Biochemist: What is the target, and where is the site?

Structural biologist: It is a head-tail joining protein from an unclassified Nitrosomonas, or possibly one domain of it. The site combines strands and loops, mixing hydrophobic and acidic side chains. All structures and outcomes here are computed, with binding judged from modelled interfaces rather than measured.

Biochemist: The target sequence is: MPFVEDLDVFINDDTPGYAHATIGASTVTGLFDNDYTGIDLVGSSDPTFLCKSSDVPLIADGSSITINGTVYKVAGAPQPDGTGLVLLQLRKSS

Our starting design, an 84-residue helical minibinder, is: SPNYLLLILIRNFVHSAKKNGADPEKVDEKKRELKEIAEEGGEDIVDRFREIIREFLEEENLPELAERFEKRIRKFAEIWERRR

The opening round mutates the binder with N12S and H15V in helix 1, and I52V in helix 3. What happens?

Structural biologist: This is a better predicted binder and becomes the current lead. Val15 keeps histidine's contact with target Pro16 and adds target Thr37. Ser12 only grazes the target, as asparagine did, and position 52 stays off the interface. Binder Arg11 gains a hydrogen bond to the backbone of target Phe32. Valine may fit more snugly, but no single mutation can take the credit.

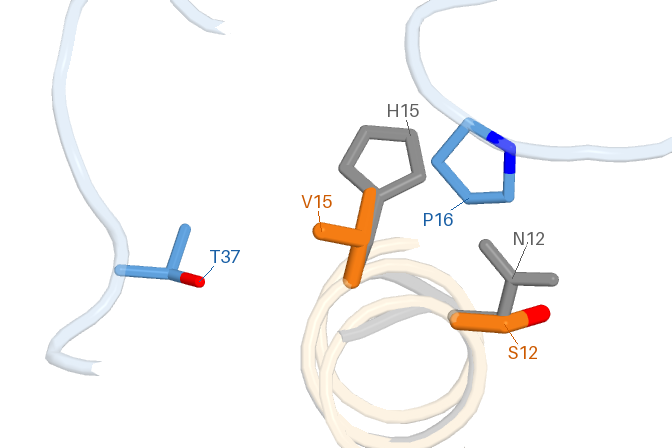
H15V and N12S near target Pro16 and Thr37, with old side chains gray, new ones orange and target residues blue. Each close-up shows one of several predicted models, with close polar atoms joined by dashes; the description keeps to bonds found in a majority of the models.

Biochemist: What about R72N, in helix 4?

Structural biologist: It gives a poorer predicted binder. Arg72 hydrogen-bonds to target Thr15, whereas asparagine, probably too short, finds no lasting partner. The binder repositions, bringing its Asp28 near the like charge of target Asp35.

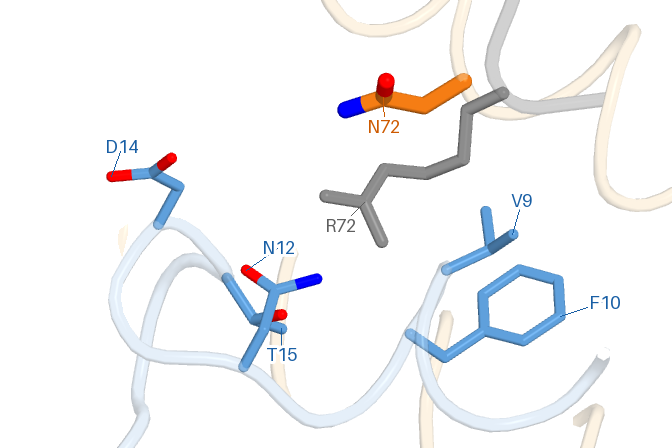
R72N with target Phe10, Asp14 and Thr15.

Biochemist: And Y4F with V15T, both in helix 1?

Structural biologist: The pair makes a poorer predicted binder. Phenylalanine still lies against target Leu50, Leu85 and Leu87, but lacks the hydroxyl that bonds to the backbone of target Gln79. The more polar Thr15 in the binder keeps target Pro16 and loses Thr37. Either loss could matter.

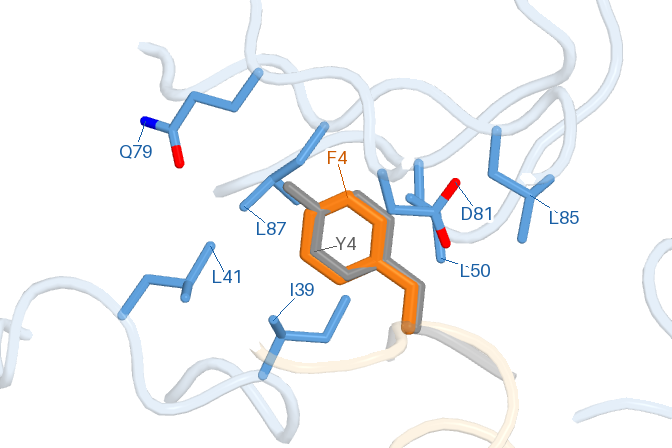
Y4F with target Leu50, Gln79, Asp81, Leu85 and Leu87.

Biochemist: How does R72V fare?

Structural biologist: It is a far poorer predicted binder, with no reliable placement on the target. Valine cannot make arginine's hydrogen bond to target Thr15, and its short, branched side chain may lack the reach to compensate.

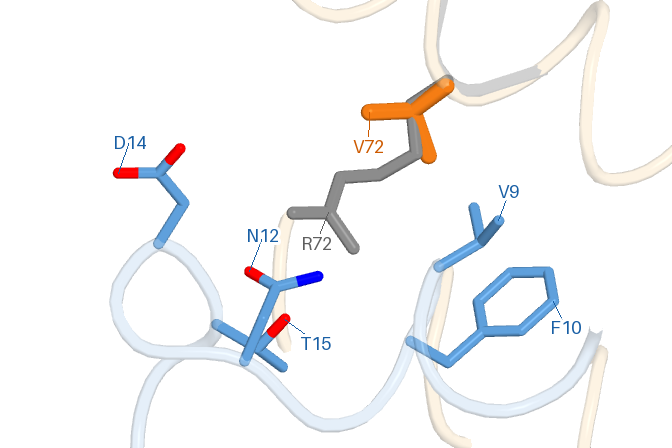
R72V laid onto the earlier design's pose, near target Phe10 and Thr15.

Biochemist: And R72P?

Structural biologist: Another poorer predicted binder, again with an uncertain pose. Proline cannot supply the bond to target Thr15 either, and may distort helix 4.

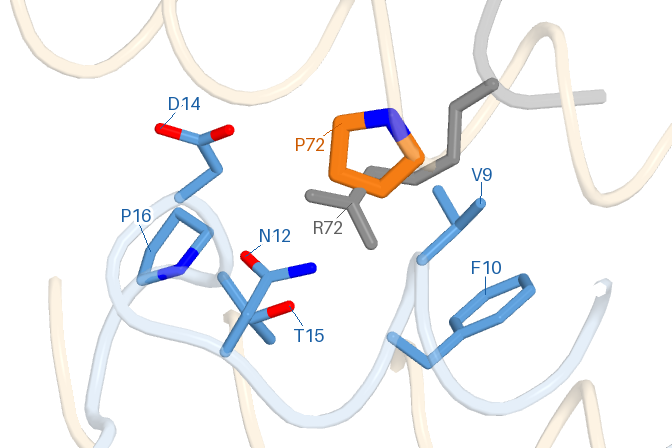
R72P with target Phe10, Thr15 and Pro16.

Biochemist: What does I10G do in helix 1?

Structural biologist: The result is a far poorer predicted binder. Binder Ile10 rests against target Ile39, and with glycine no convincing complex emerges. Losing that hydrophobic contact and loosening the helix could both contribute.

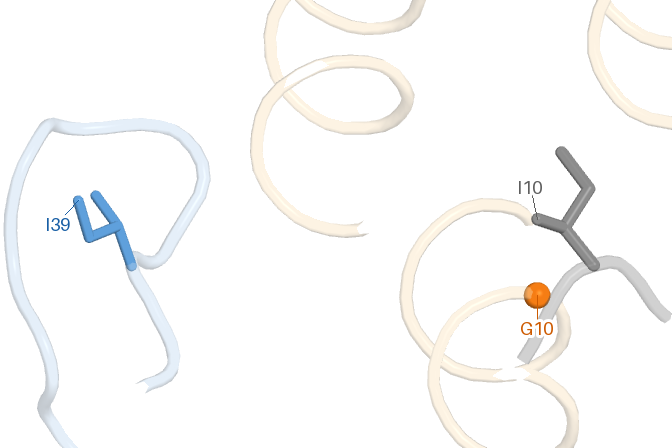
I10G beside target Ile39.

Biochemist: Next come S1P at the N-terminus and R83D in helix 4.

Structural biologist: Predicted binding is essentially unchanged, so the current lead stays. Proline, like serine, only brushes the target loop around Asp81. Aspartate weakens arginine's contact with target Thr83, while binder Lys75 picks up target Asp6 and Phe10.

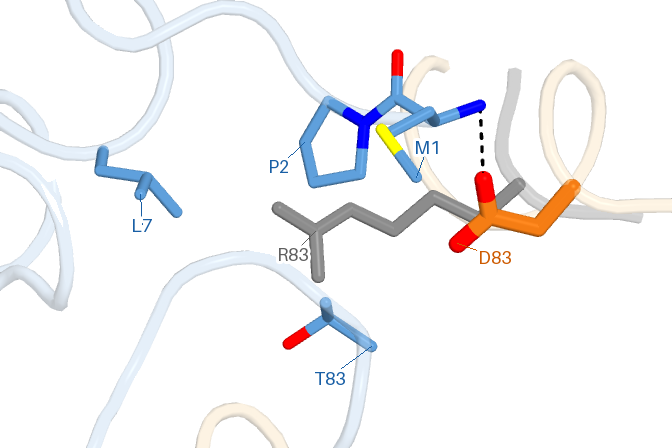
R83D with target Met1, Pro2, Leu7 and Thr83.

Biochemist: What about L7E, R72G and I79V together?

Structural biologist: They yield a poorer predicted binder, with no trustworthy pose. In the current lead, Leu7 meets target Ile39 and Leu41, Arg72 bonds to target Thr15, and Ile79 touches target Asp6 and Phe10. A charge beside hydrophobic residues, a missing side chain or a shorter one could each be responsible.

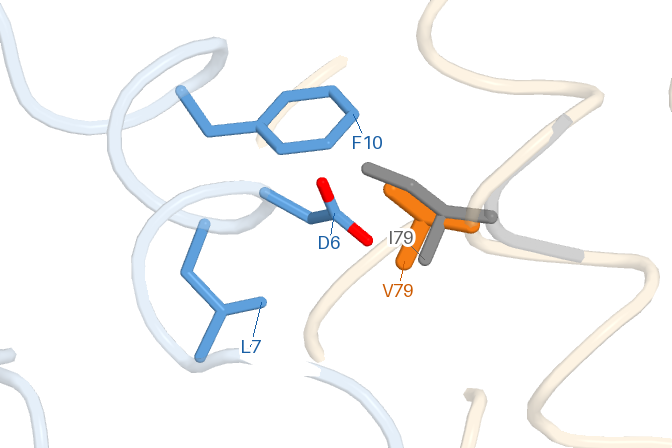
I79V laid onto the earlier design's pose, near target Asp6, Leu7 and Phe10.

Biochemist: And S1N, L5V and R83N?

Structural biologist: As a predicted binder, it is about level with the current lead, which we keep. Asn1 gains a hydrogen bond to the backbone of target Pro80. The smaller Val5 holds target Phe10 but loses Leu85, and Asn83 lets go of target Thr83. Gains and losses may cancel.

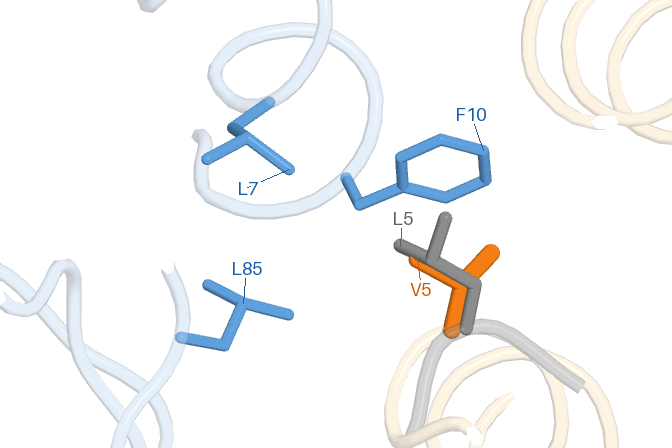
L5V with target Leu7, Phe10 and Leu85.

Biochemist: What happens with K35L, in helix 2?

Structural biologist: Predicted binding hardly moves, and the mutation is left behind. Lysine skims target Gly38 and leucine skims target Ile39, so the position seems peripheral. The binder's Tyr4 loses packing with target Gln79, and its Arg11 the bond to target Phe32, at no evident cost.

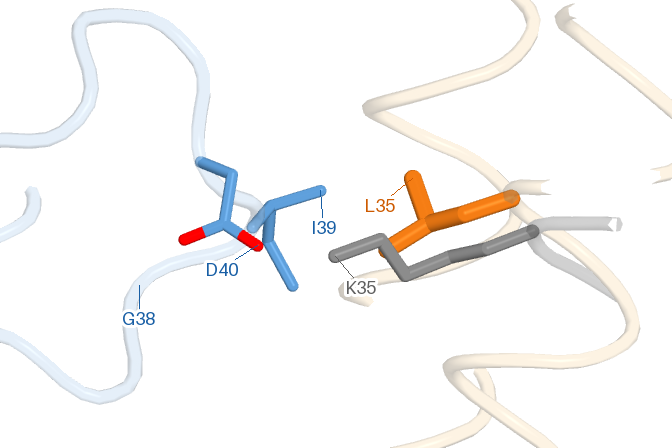
K35L near target Gly38, Ile39 and Asp40.

Biochemist: And L7A alone?

Structural biologist: It is neither a better nor a poorer predicted binder, so the current lead stands. Alanine still touches target Ile39 and Leu41, suggesting the helix sits close enough for a methyl group to suffice.

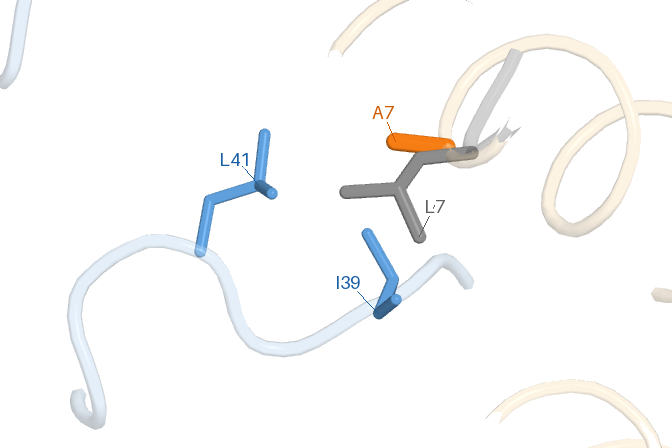
L7A with target Ile39 and Leu41.

Biochemist: This round has S16L, in helix 1.

Structural biologist: That makes a better predicted binder, and we carry it forward. Serine scarcely reaches target Pro16, while leucine settles against it. Covering the nonpolar ring plausibly explains the gain, even though binder Ile10 loses contact with target Ile39.

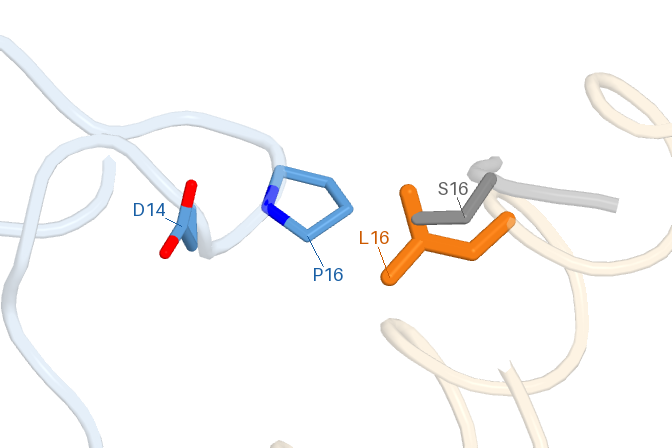
S16L near target Asp14 and Pro16.

Biochemist: How about R68Q, in helix 4?

Structural biologist: There is no appreciable change in predicted binding, so it is not kept. Arginine's faint contact with target Asp14 disappears, as does binder Arg72's bond to target Thr15. A new salt bridge from binder Lys75 to target Asp6 may compensate.

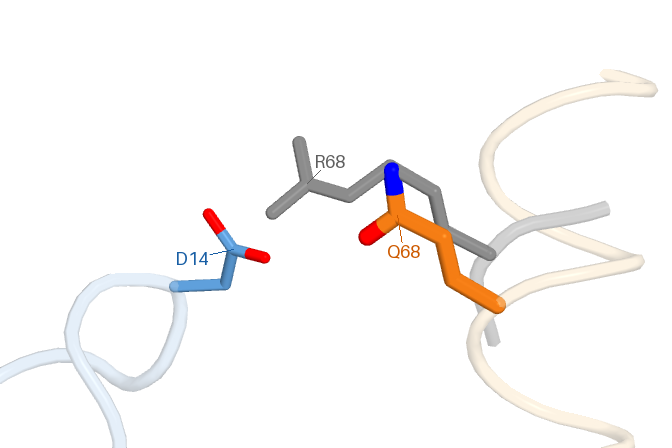
R68Q near target Asp14.

Biochemist: And L7A with R72M?

Structural biologist: Together they give a better predicted binder, now the current lead. Ala7 keeps leucine's contact with target Leu41. Met72 trades the hydrogen bond to target Thr15 for packing against target Val9 and Phe10. Since L7A alone was neutral in an earlier background, methionine is the likelier contributor. It shares arginine's long, flexible shape, which asparagine, valine, proline and glycine lack, so reach may matter more than charge.

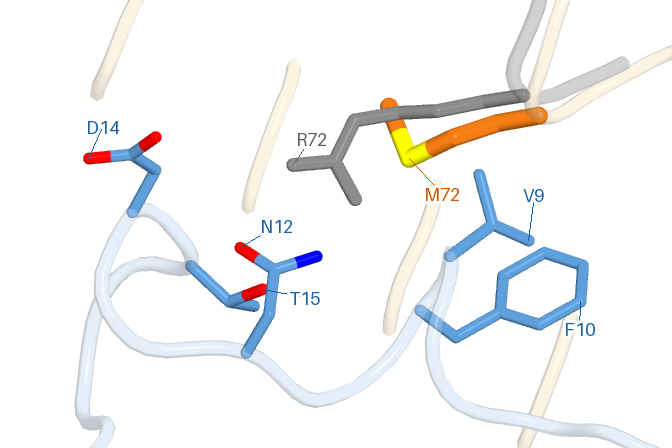
R72M with target Val9, Phe10 and Thr15.

Biochemist: What does R82D do, late in helix 4?

Structural biologist: It leaves a poorer predicted binder. Arg82 lies along target Phe3 and forms a salt bridge with target Glu5. Aspartate keeps neither contact, presumably being too short and sharing the glutamate's charge.

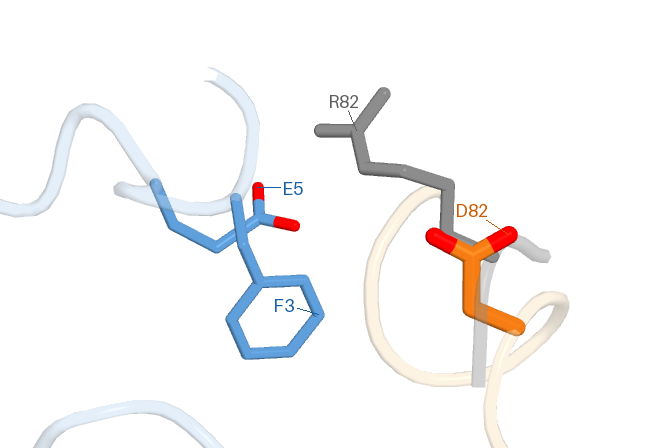
R82D with target Phe3 and Glu5.

Biochemist: And L6I in helix 1, with R68V?

Structural biologist: This variant is a poorer predicted binder. Neither residue at position 6 engages the target. In this lead Arg68 hydrogen-bonds to the backbone of target Asp14, whereas valine touches target Thr15 instead. The binder moves, and its Tyr4 loses target Leu50, Gln79 and Pro80. That may be the cost, though either mutation could cause it.

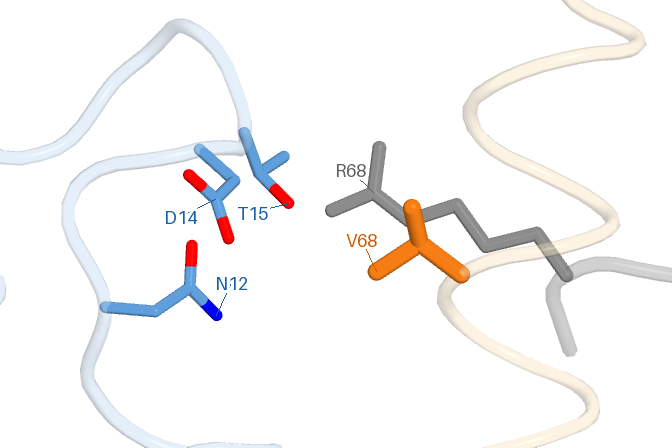
R68V with target Asn12, Asp14 and Thr15.

Biochemist: What about R68D, F76I and R83K, all in helix 4?

Structural biologist: The trio is a far poorer predicted binder, and its docking is unresolved. It replaces the binder residues that bond to target Asp14, cover target Phe10 and form a salt bridge with target Glu5, respectively. Repulsion from Asp14 and lost aromatic packing are plausible causes, but cannot be separated.

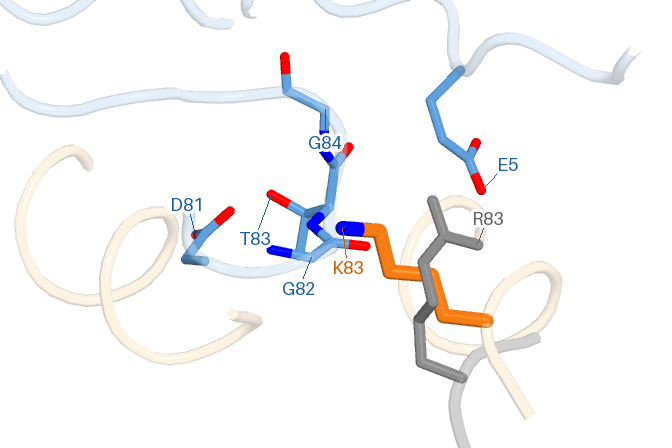
R83K laid onto the earlier design's pose, near target Glu5, Gly82 and Thr83.

Biochemist: And N3R in helix 1, with V46A in helix 3?

Structural biologist: We get a better predicted binder, which takes over as the current lead. Asparagine only brushes target Leu41 and Asp81, but the longer arginine hydrogen-bonds to Leu41's backbone. Position 46 stays off the interface. The new bond is a plausible reason, although an indirect effect of V46A remains possible.

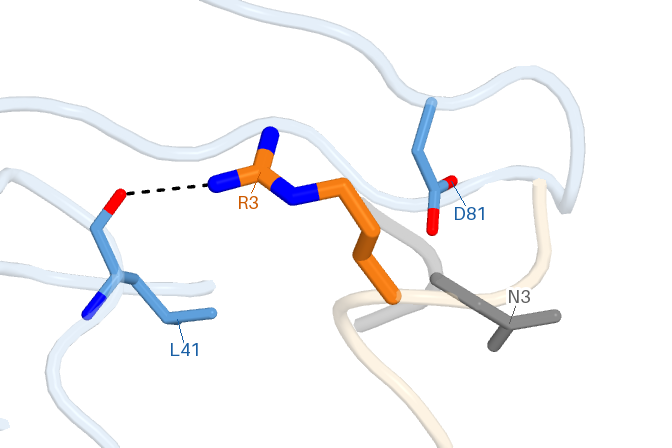
N3R with target Leu41 and Asp81.

Biochemist: How do L9I in helix 1 and K75A in helix 4 fare?

Structural biologist: Predicted binding stays about the same, and neither is adopted. Ile9 touches target Phe10 as leucine did, and Ala75 retains lysine's contacts with target Val9 and Phe10. Binder Arg82 loses its salt bridge to target Glu5 without a clear penalty, so that bridge alone may not explain R82D.

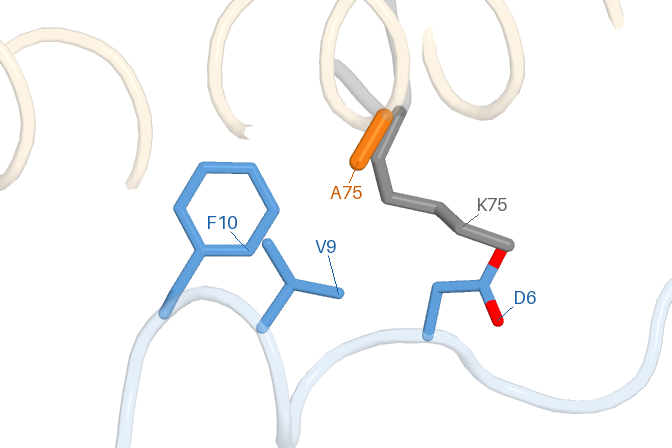
K75A with target Asp6, Val9 and Phe10.

Biochemist: Which design comes out best overall?

Structural biologist: The one carrying N3R, L7A, N12S, H15V, S16L, V46A, I52V and R72M. It is a far better predicted binder than the start, with a confidently modelled interface. Its sequence is: SPRYLLAILIRSFVVLAKKNGADPEKVDEKKRELKEIAEEGGEDIADRFREVIREFLEEENLPELAERFEKMIRKFAEIWERRR

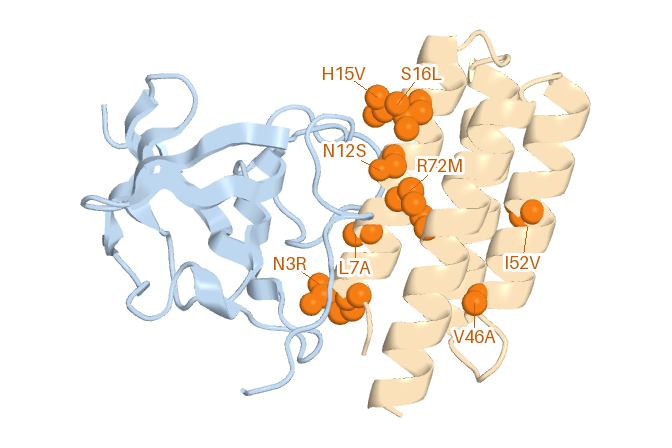
The final complex, with the target pale blue, the binder pale orange and side chains that differ from the start as orange spheres.

Biochemist: So what does this target want from a binder?

Structural biologist: The predictions favor hydrophobic contacts from helices 1 and 4, edged with hydrogen bonds to the target's backbone. Binder Tyr4 lies against target Leu50, Leu85 and Leu87 while bonding to Gln79. The binder's Leu5, Ile8, Leu9, Met72 and Phe76 surround target Phe10, though Ile8 is never varied. Nonpolar side chains at binder positions 15 and 16 suit target Pro16, Ile10 faces target Ile39, and alanine suffices at position 7.

At the edges, binder arginines 3, 11 and 68 reach backbone groups, and Arg82 meets target Phe3 and Glu5. Binder positions 1, 35, 75 and 83 look tolerant. The predictions disfavor glycine at binder position 10, short side chains or proline at 72, and aspartate at 82. Less certainly, since those mutations come in combinations, they argue against losing Tyr4's hydroxyl or Phe76's ring, and against acidic residues at 7 or 68.